# Changing a minibinder against peptidase S24

The target is peptidase S24 from Nocardioides.

Target sequence: MHSEREGHPGVDSGVGSGVGSRVRRRWGWAIVRGRSMEQGLRDGDRLLVRWGASPQIGDVVVARFPDGTLAVKRAAERRTTRTGAPGWWLLSDNPGEGVDSRHRGVVPAEDVLAVARRLVRRCRIRHIPSPASSVAPPV

Starting binder: EPDGESAVFRTSSGKLVPFRVRPSDEKSPGLGLFNLDVDDAKVAAMSPADRDRFFAAATRVPDRVYARVRAAQ

This is the structural model for those sequences.
């Protein structure tokens, strides 16, 4: 009856790090496969990612969907899971391609594994395109 | 798992920063995943220009840099 609900100190400290276990932010690379993030990201693009980082709205992330599949998606909106935990509405940049939150619902924040920091294409380092930046202003 | 590749990056001030690129233990048919093992404090201490140079080098896995540094000793 009393064990867990009284000890909600993590509510305040959940921002930025997990105090109860090692925070293991690491650099790494994710190689984009498929077309779900076109036009800004293409098959074969290499993303410099920060494993363990918390995303902000608009970030490209590596996430694990409930079926265990890892994918690259855009963190579109902060949401809350059914249990009240933080989560994300993750979207493909290319509508109609790939599976995203429109099909699988809210992804818990713990399943957002990394944030992309840079795009590497043809051995050149670039900023990660945003949907607004990578798409010409509306005509 | 295949061995990773290790190298040493030299900053513009001459500081040596060891790093290693190795395949991730996570497997995903939709993604190629790699770890970059490096001391976070050393990366954070780099200038923005050195950091860009570092990540560009790490993307290419430049193990030849380490061999050069050792040969110069």
């Amino acid at each position: 009856m009393h064990s867990e609900r009284e000890g909600h100190p993590g509510v305040d400290s959940g921002v930025g790090s997990g105090v109860g276990s090692r925070v293991r932010r690491r650099w790494g690379w994710a190689i984009v496969r498929g077309r779900s993030m076109e036009q800004g990201l293409r098959d074969g693009d290499r993303l410099l990612v920060r494993w363990g980082a918390s995303p902000q709205i608009g970030d490209v992330v590596v996430a694990r969907f409930p079926d265990g599949t890892l994918a690259v998606k855009r963190a579109a909106e902060r949401r809350t899971t059914r249990t009240g935990a933080p989560g994300w509405w993750l979207l493909s940049d290319n509508p109609g391609e790939g599976v995203d939150s429109r099909h699988r619902g809210v992804v818990p924040a713990e399943d957002v594994l990394a944030v992309a920091r840079r795009l590497v294409r043809r051995c050149r380092i670039r900023h990660i395109p945003s949907p607004a930046s990578s798409v010409a202003p509306p005509v | 798992e295949p061995d990773g590749e290790s190298a040493v990056f030299r900053t513009s001030s001459g500081k040596l920063v060891p790093f290693r690129v190795r395949p991730s233990d996570e497997k995903s048919p939709g993604l190629g995943l790699f770890n970059l093992d490096v001391d976070d404090a050393k990366v954070a201490a780099m200038s923005p220009a050195d950091r860009d140079r570092f990540f560009a080098a790490a993307t290419r896995v430049p193990d030849r840099v380490y061999a050069r540094v050792r040969a110069a000793q």

Every structure and binding outcome here comes from computation, not experiment.

## Variant 1

What happens to binding with two binder loop changes, D to E at position 25 and K to R at position 27?

Result: It likely goes up. Neither original residue holds a steady contact, whereas E25 grazes target R26 and R27 grazes target L70. Longer reach may help, though such faint contacts explain little. This variant becomes the template, the design that subsequent changes build on.

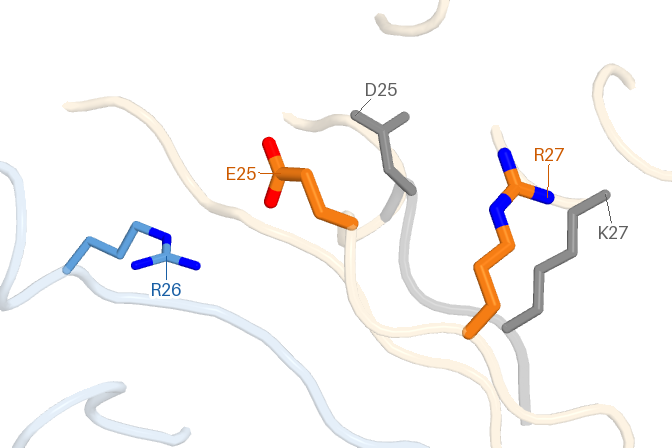
D to E at position 25 and K to R at position 27 near target R26, with old side chains gray, new ones orange and target residues blue. Each close-up shows one of several predicted models, with close polar atoms joined by dashes; the text follows the consensus of the predictions, so the two can differ.

## Variant 2

How would you rate E to Q at loop position 26, with T to D at position 59 in helix 2, for affinity?

Result: Negative, most likely. Q26 trades a salt bridge with target R64 for a hydrogen bond. D59 gains a salt bridge with target R46, but places a charge against nonpolar target W29 and V120. Either cost could outweigh the gain. The template stays.

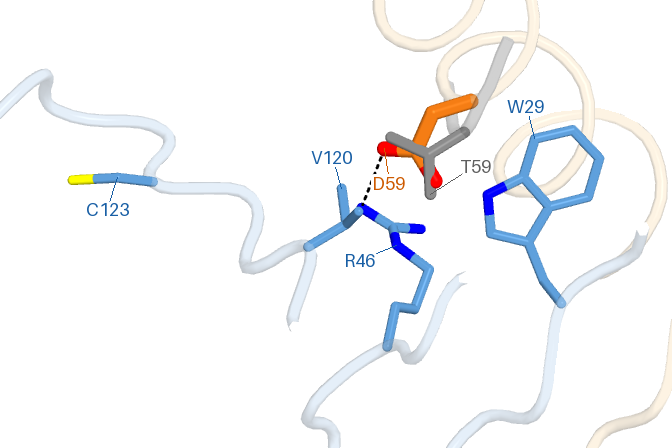
T to D at position 59, with target W29, R46 and V120.

## Variant 3

Do R to A at position 27 and F to R at position 34, in strand 3, make a stronger binder?

Result: No, it is predicted to be much weaker. A27 loses the light touch on target L70. R34 keeps the backbone pairing and packing with target W29, but loses target I31 and a hydrogen bond to target W51. This nonpolar patch probably prefers a ring to a charge.

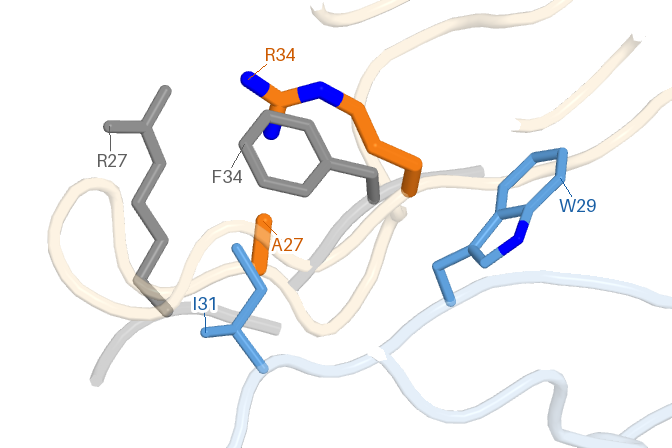
F to R at position 34 and R to A at position 27, with target W29 and I31.

## Variant 4

Does binding rise after R to Y at position 27 and S to T at loop position 28?

Result: No, modelled binding falls. Y27 gains packing against target W51, L70 and L113, but T28 only skims L70, where serine nestled. Binder E26 also loses its salt bridge with target R64. The ring may gain its contacts by unsettling the loop.

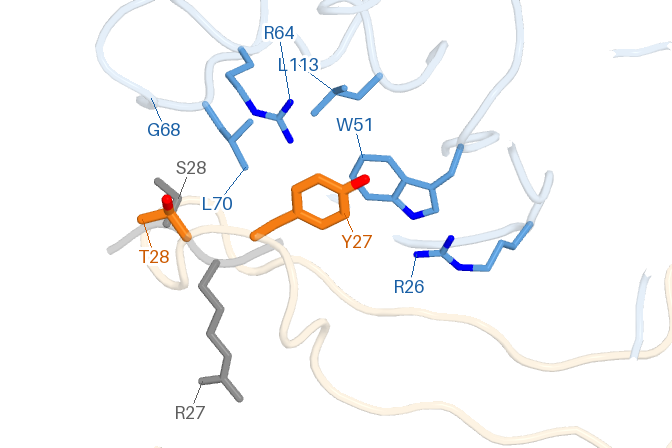
R to Y at position 27 and S to T at position 28, with target W51, R64, L70 and L113.

## Variant 5

Do D to F at position 52 and F to T at position 55, both in helix 2, leave binding intact?

Result: No, they severely impair predicted binding. Position 52 lies against target I125 either way. F55 rests on target W27 and L48, while T55 touches target W29 and I125 instead. Small, polar threonine probably cannot fill the ring's place.

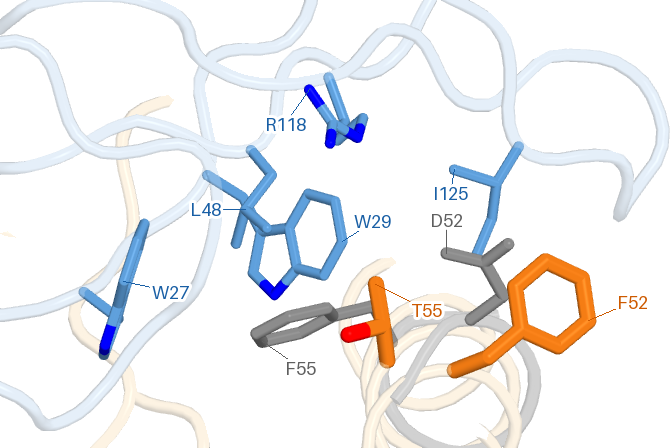
F to T at position 55 and D to F at position 52, with target W27, W29, L48 and I125.

## Variant 6

Would you expect D to M at position 40, in helix 1, and F to L at position 55 to help engage the target?

Result: No, they are expected to hinder engagement greatly. Uncharged M40 exchanges the salt bridge with target R50 for packing on target W27. L55 retains target L48 but loses W27. Both losses plausibly matter.

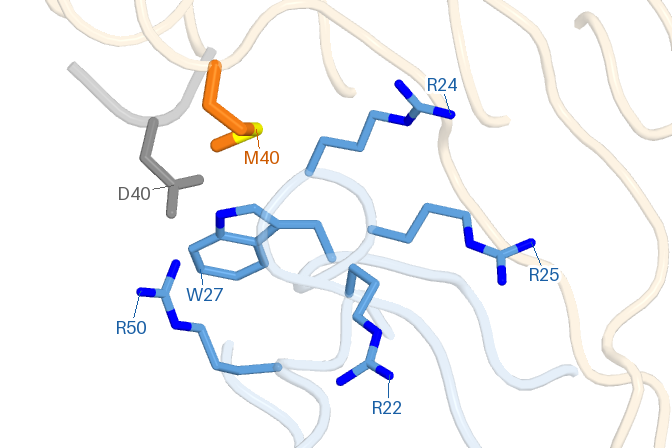
D to M at position 40, with target W27 and R50.

## Variant 7

What happens to binding with L to M at position 36, in strand 3, and V to F at position 43, in helix 1?

Result: It likely stays put. M36 preserves the backbone pairing with target W27 and touches target W29 too. F43 leans on W27, which valine scarcely reaches. Binder D40 loses its salt bridge with target R50, perhaps cancelling the added packing. Neither change is kept.

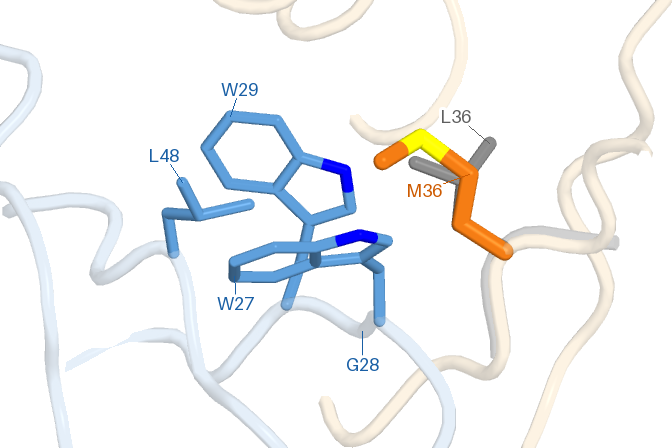
L to M at position 36, with target W27, W29 and L48.

## Variant 8

Are L to V at position 33 and L to W at position 36, both in strand 3, positive, negative or null for affinity?

Result: Strongly negative, most likely. No reliable bound arrangement emerges. In the template, L33 sits against target A30 and W51, and L36 against target W27. Valine may be too short or tryptophan too bulky, but the pair cannot be separated.

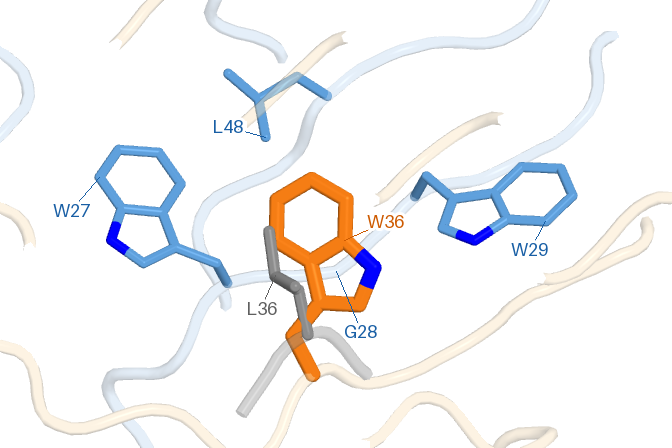
L to W at position 36, with target W27, W29 and L48.

## Variant 9

Is the variant with G to A at position 32, in strand 3, and D to V at loop position 39 a stronger binder?

Result: No, it is predicted to bind about as well. A32 keeps glycine's backbone hydrogen bond with target I31 and adds a methyl group against it. Position 39 has no lasting contact either way. The template stays.

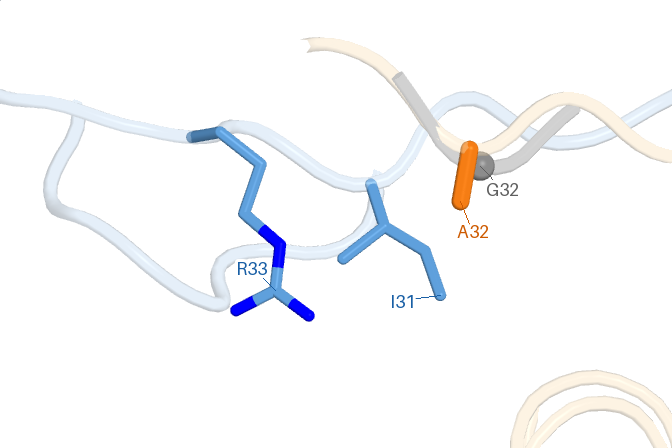
G to A at position 32, with target I31 and R33.

## Variant 10

Does binding rise when G to A at position 32 comes with D to E at position 40?

Result: Yes, it rises in the model. A32 again touches target I31. E40 retains the salt bridge with target R50 and, being one carbon longer, also lies against target W27. Since alanine brings no clear gain in variant 9, glutamate is the likelier contributor. Both changes enter the template.

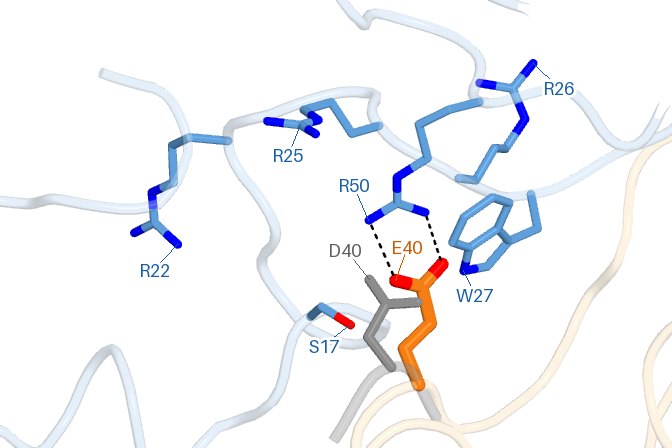
D to E at position 40, with target W27 and R50.

## Variant 11

Does binding survive R to I at position 27 and E to F at position 40?

Result: No, predicted binding is badly impaired. The binder finds no trustworthy placement, so its new contacts are unknown. Phenylalanine cannot replace the salt bridge with target R50, while isoleucine removes the arginine that brushes target L70.

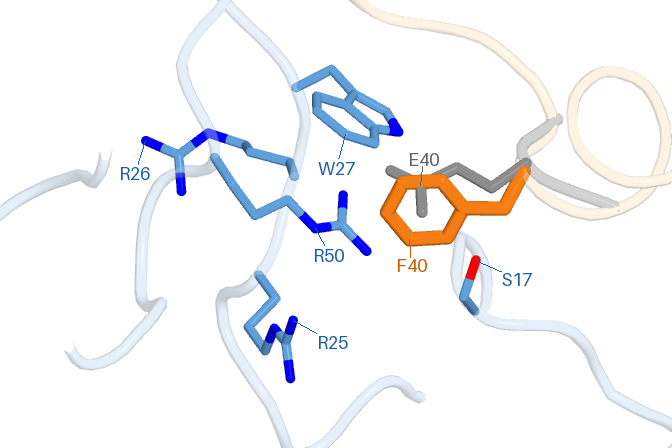
E to F at position 40, laid onto the template's pose, with target W27 and R50.

## Variant 12

Should A to Q at position 32 and E to L at position 40 help the binder engage?

Result: No, they should hinder engagement, according to the prediction. Q32 retains alanine's contacts with target I31. L40 forfeits the salt bridge and only grazes target R25, W27 and R50, and binder Y66 loses a hydrogen bond to target R33. Losing the acid is a plausible cause.

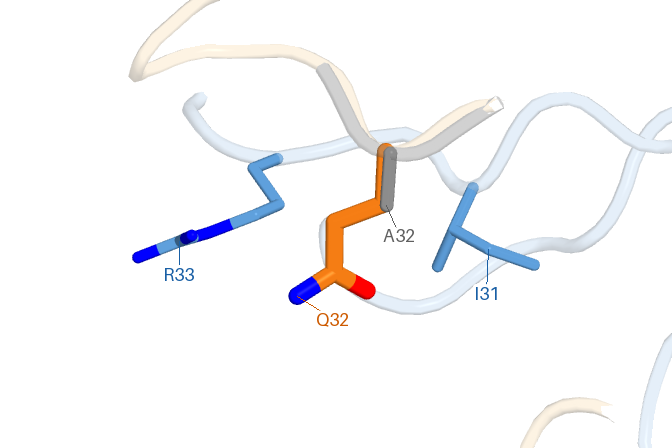
A to Q at position 32, with target I31 and R33.

## Variant 13

Where does binding go with L to K at loop position 31 and F to R at position 55?

Result: It likely goes down sharply. The modelled complex is too uncertain to read. In the template, L31 covers target L70, A71 and V72, and F55 covers target W27 and L48. Positive charges probably suit these greasy patches poorly, especially on an arginine-rich target.

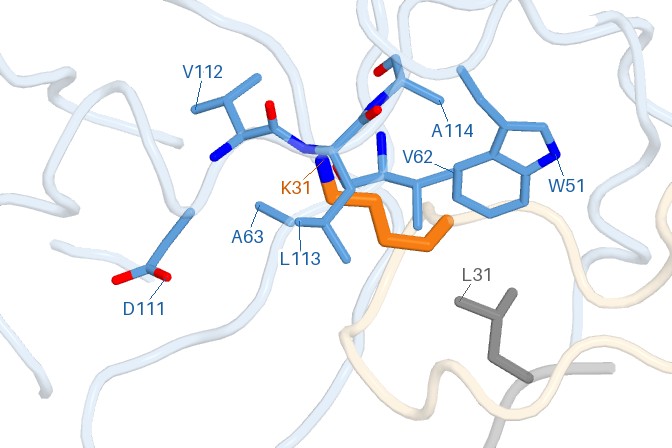
L to K at position 31, laid onto the template's pose, with target W51, V62 and L113.

## Variant 14

How do A to S at position 32 and P to L at position 62, in helix 2, rate for affinity?

Result: Strongly positive, most likely. S32 keeps the same contacts with target I31. Proline touches only target W29, whereas L62 also reaches target R46. Binder E40 and T59 gain hydrogen bonds to target W27 and W29 respectively, though T59 stops packing on W29. Leucine's reach and better fit in a helix may explain the gain, although it is not tested alone. This becomes the template.

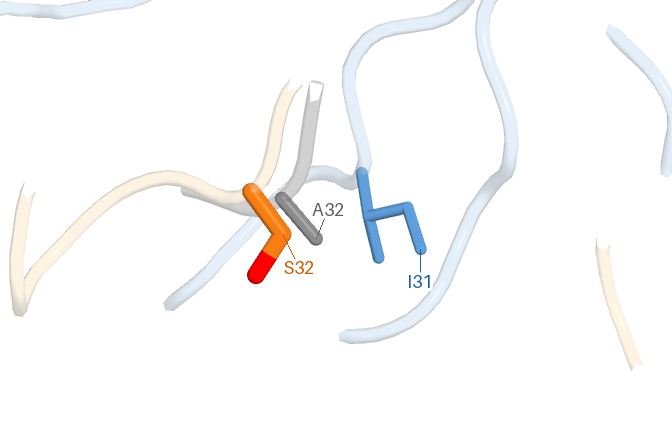
A to S at position 32 beside target I31, with the old binder laid onto the new pose.

## Variant 15

Do D to L at loop position 3 and L to Y at position 33 give a stronger binder?

Result: No, computed binding is about the same. Position 3 makes no steady contact either way. Y33 keeps target A30 and W51, adds target V62 and L70, and hydrogen-bonds to L70's backbone. Binder S28 and L31 both lose L70, however, so the ring seems to displace its neighbors. The template stays.

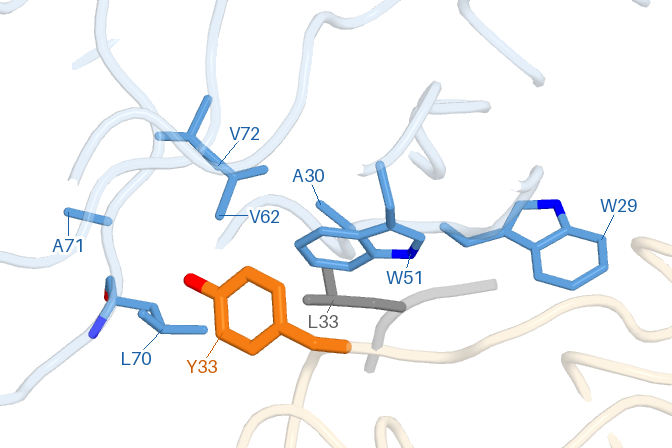
L to Y at position 33, with target A30, W51, V62 and L70.

## Variant 16

Will binding rise after P to Y at loop position 2 and S to F at position 32?

Result: No, it stays flat in the prediction. Neither residue at position 2 holds onto the target. F32 pairs with and rests on target I31 just as serine does, suggesting that side-chain size matters little here. Neither change is kept.

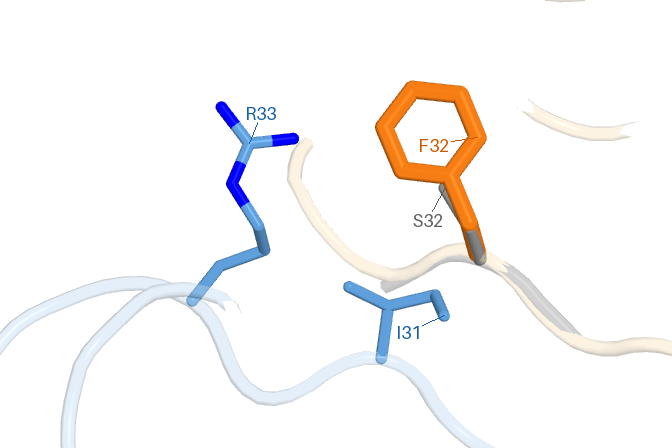
S to F at position 32, with target I31 and R33.

## Variant 17

Do L to K at position 36 and D to I at position 52 leave binding intact?

Result: No, modelled binding suffers heavily. K36 keeps leucine's contacts with target W27 and W29, and position 52 still just brushes target I125. Binder T59 stops packing on target R46, but the contacts hardly explain so large a drop. Burying lysine's charge may be costly.

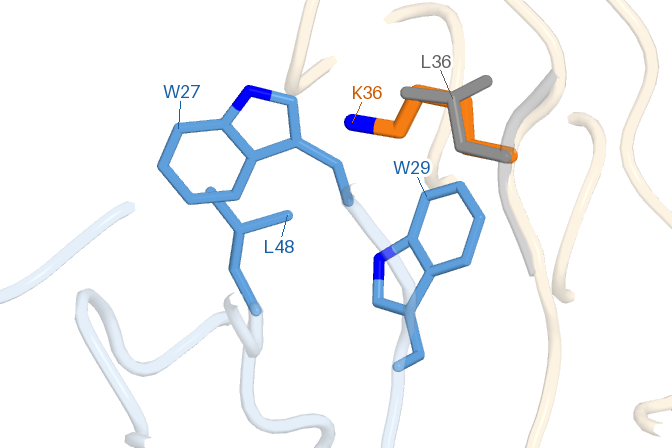
L to K at position 36 near target W27, W29 and L48, with the old binder laid onto the new pose.

## What the target wants

Variant 14 is the best overall, predicted to bind far better than the start. It carries E25, R27, S32, E40 and L62.

Final binder: EPDGESAVFRTSSGKLVPFRVRPSEERSPGLSLFNLDVDEAKVAAMSPADRDRFFAAATRVLDRVYARVRAAQ

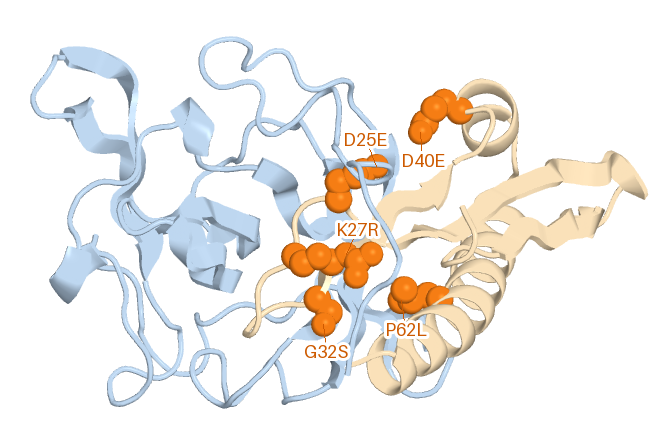
The final complex, with target pale blue, binder pale orange and side chains that differ from the start as orange spheres.

The predictions favor a binder strand whose positions 32, 34 and 36 pair backbones with target I31, W29 and W27. Position 32 tolerates varied side chains. The surrounding core favors nonpolar ones: leucine at 31, leucine or tyrosine at 33, phenylalanine at 34 and 55, and leucine or methionine at 36. Binder T59 and L62 cover the area around target W29 and R46.

At the edges, the predictions favor acids facing target arginines: E26 with R64, E40 with R50 and D63 with R46. They disfavor charges at binder positions 31, 34, 36, 55 and 59, shrinking F55, nonpolar replacements at 40, and bulk that displaces existing loop contacts. Because every variant pairs two changes, these preferences remain inferences.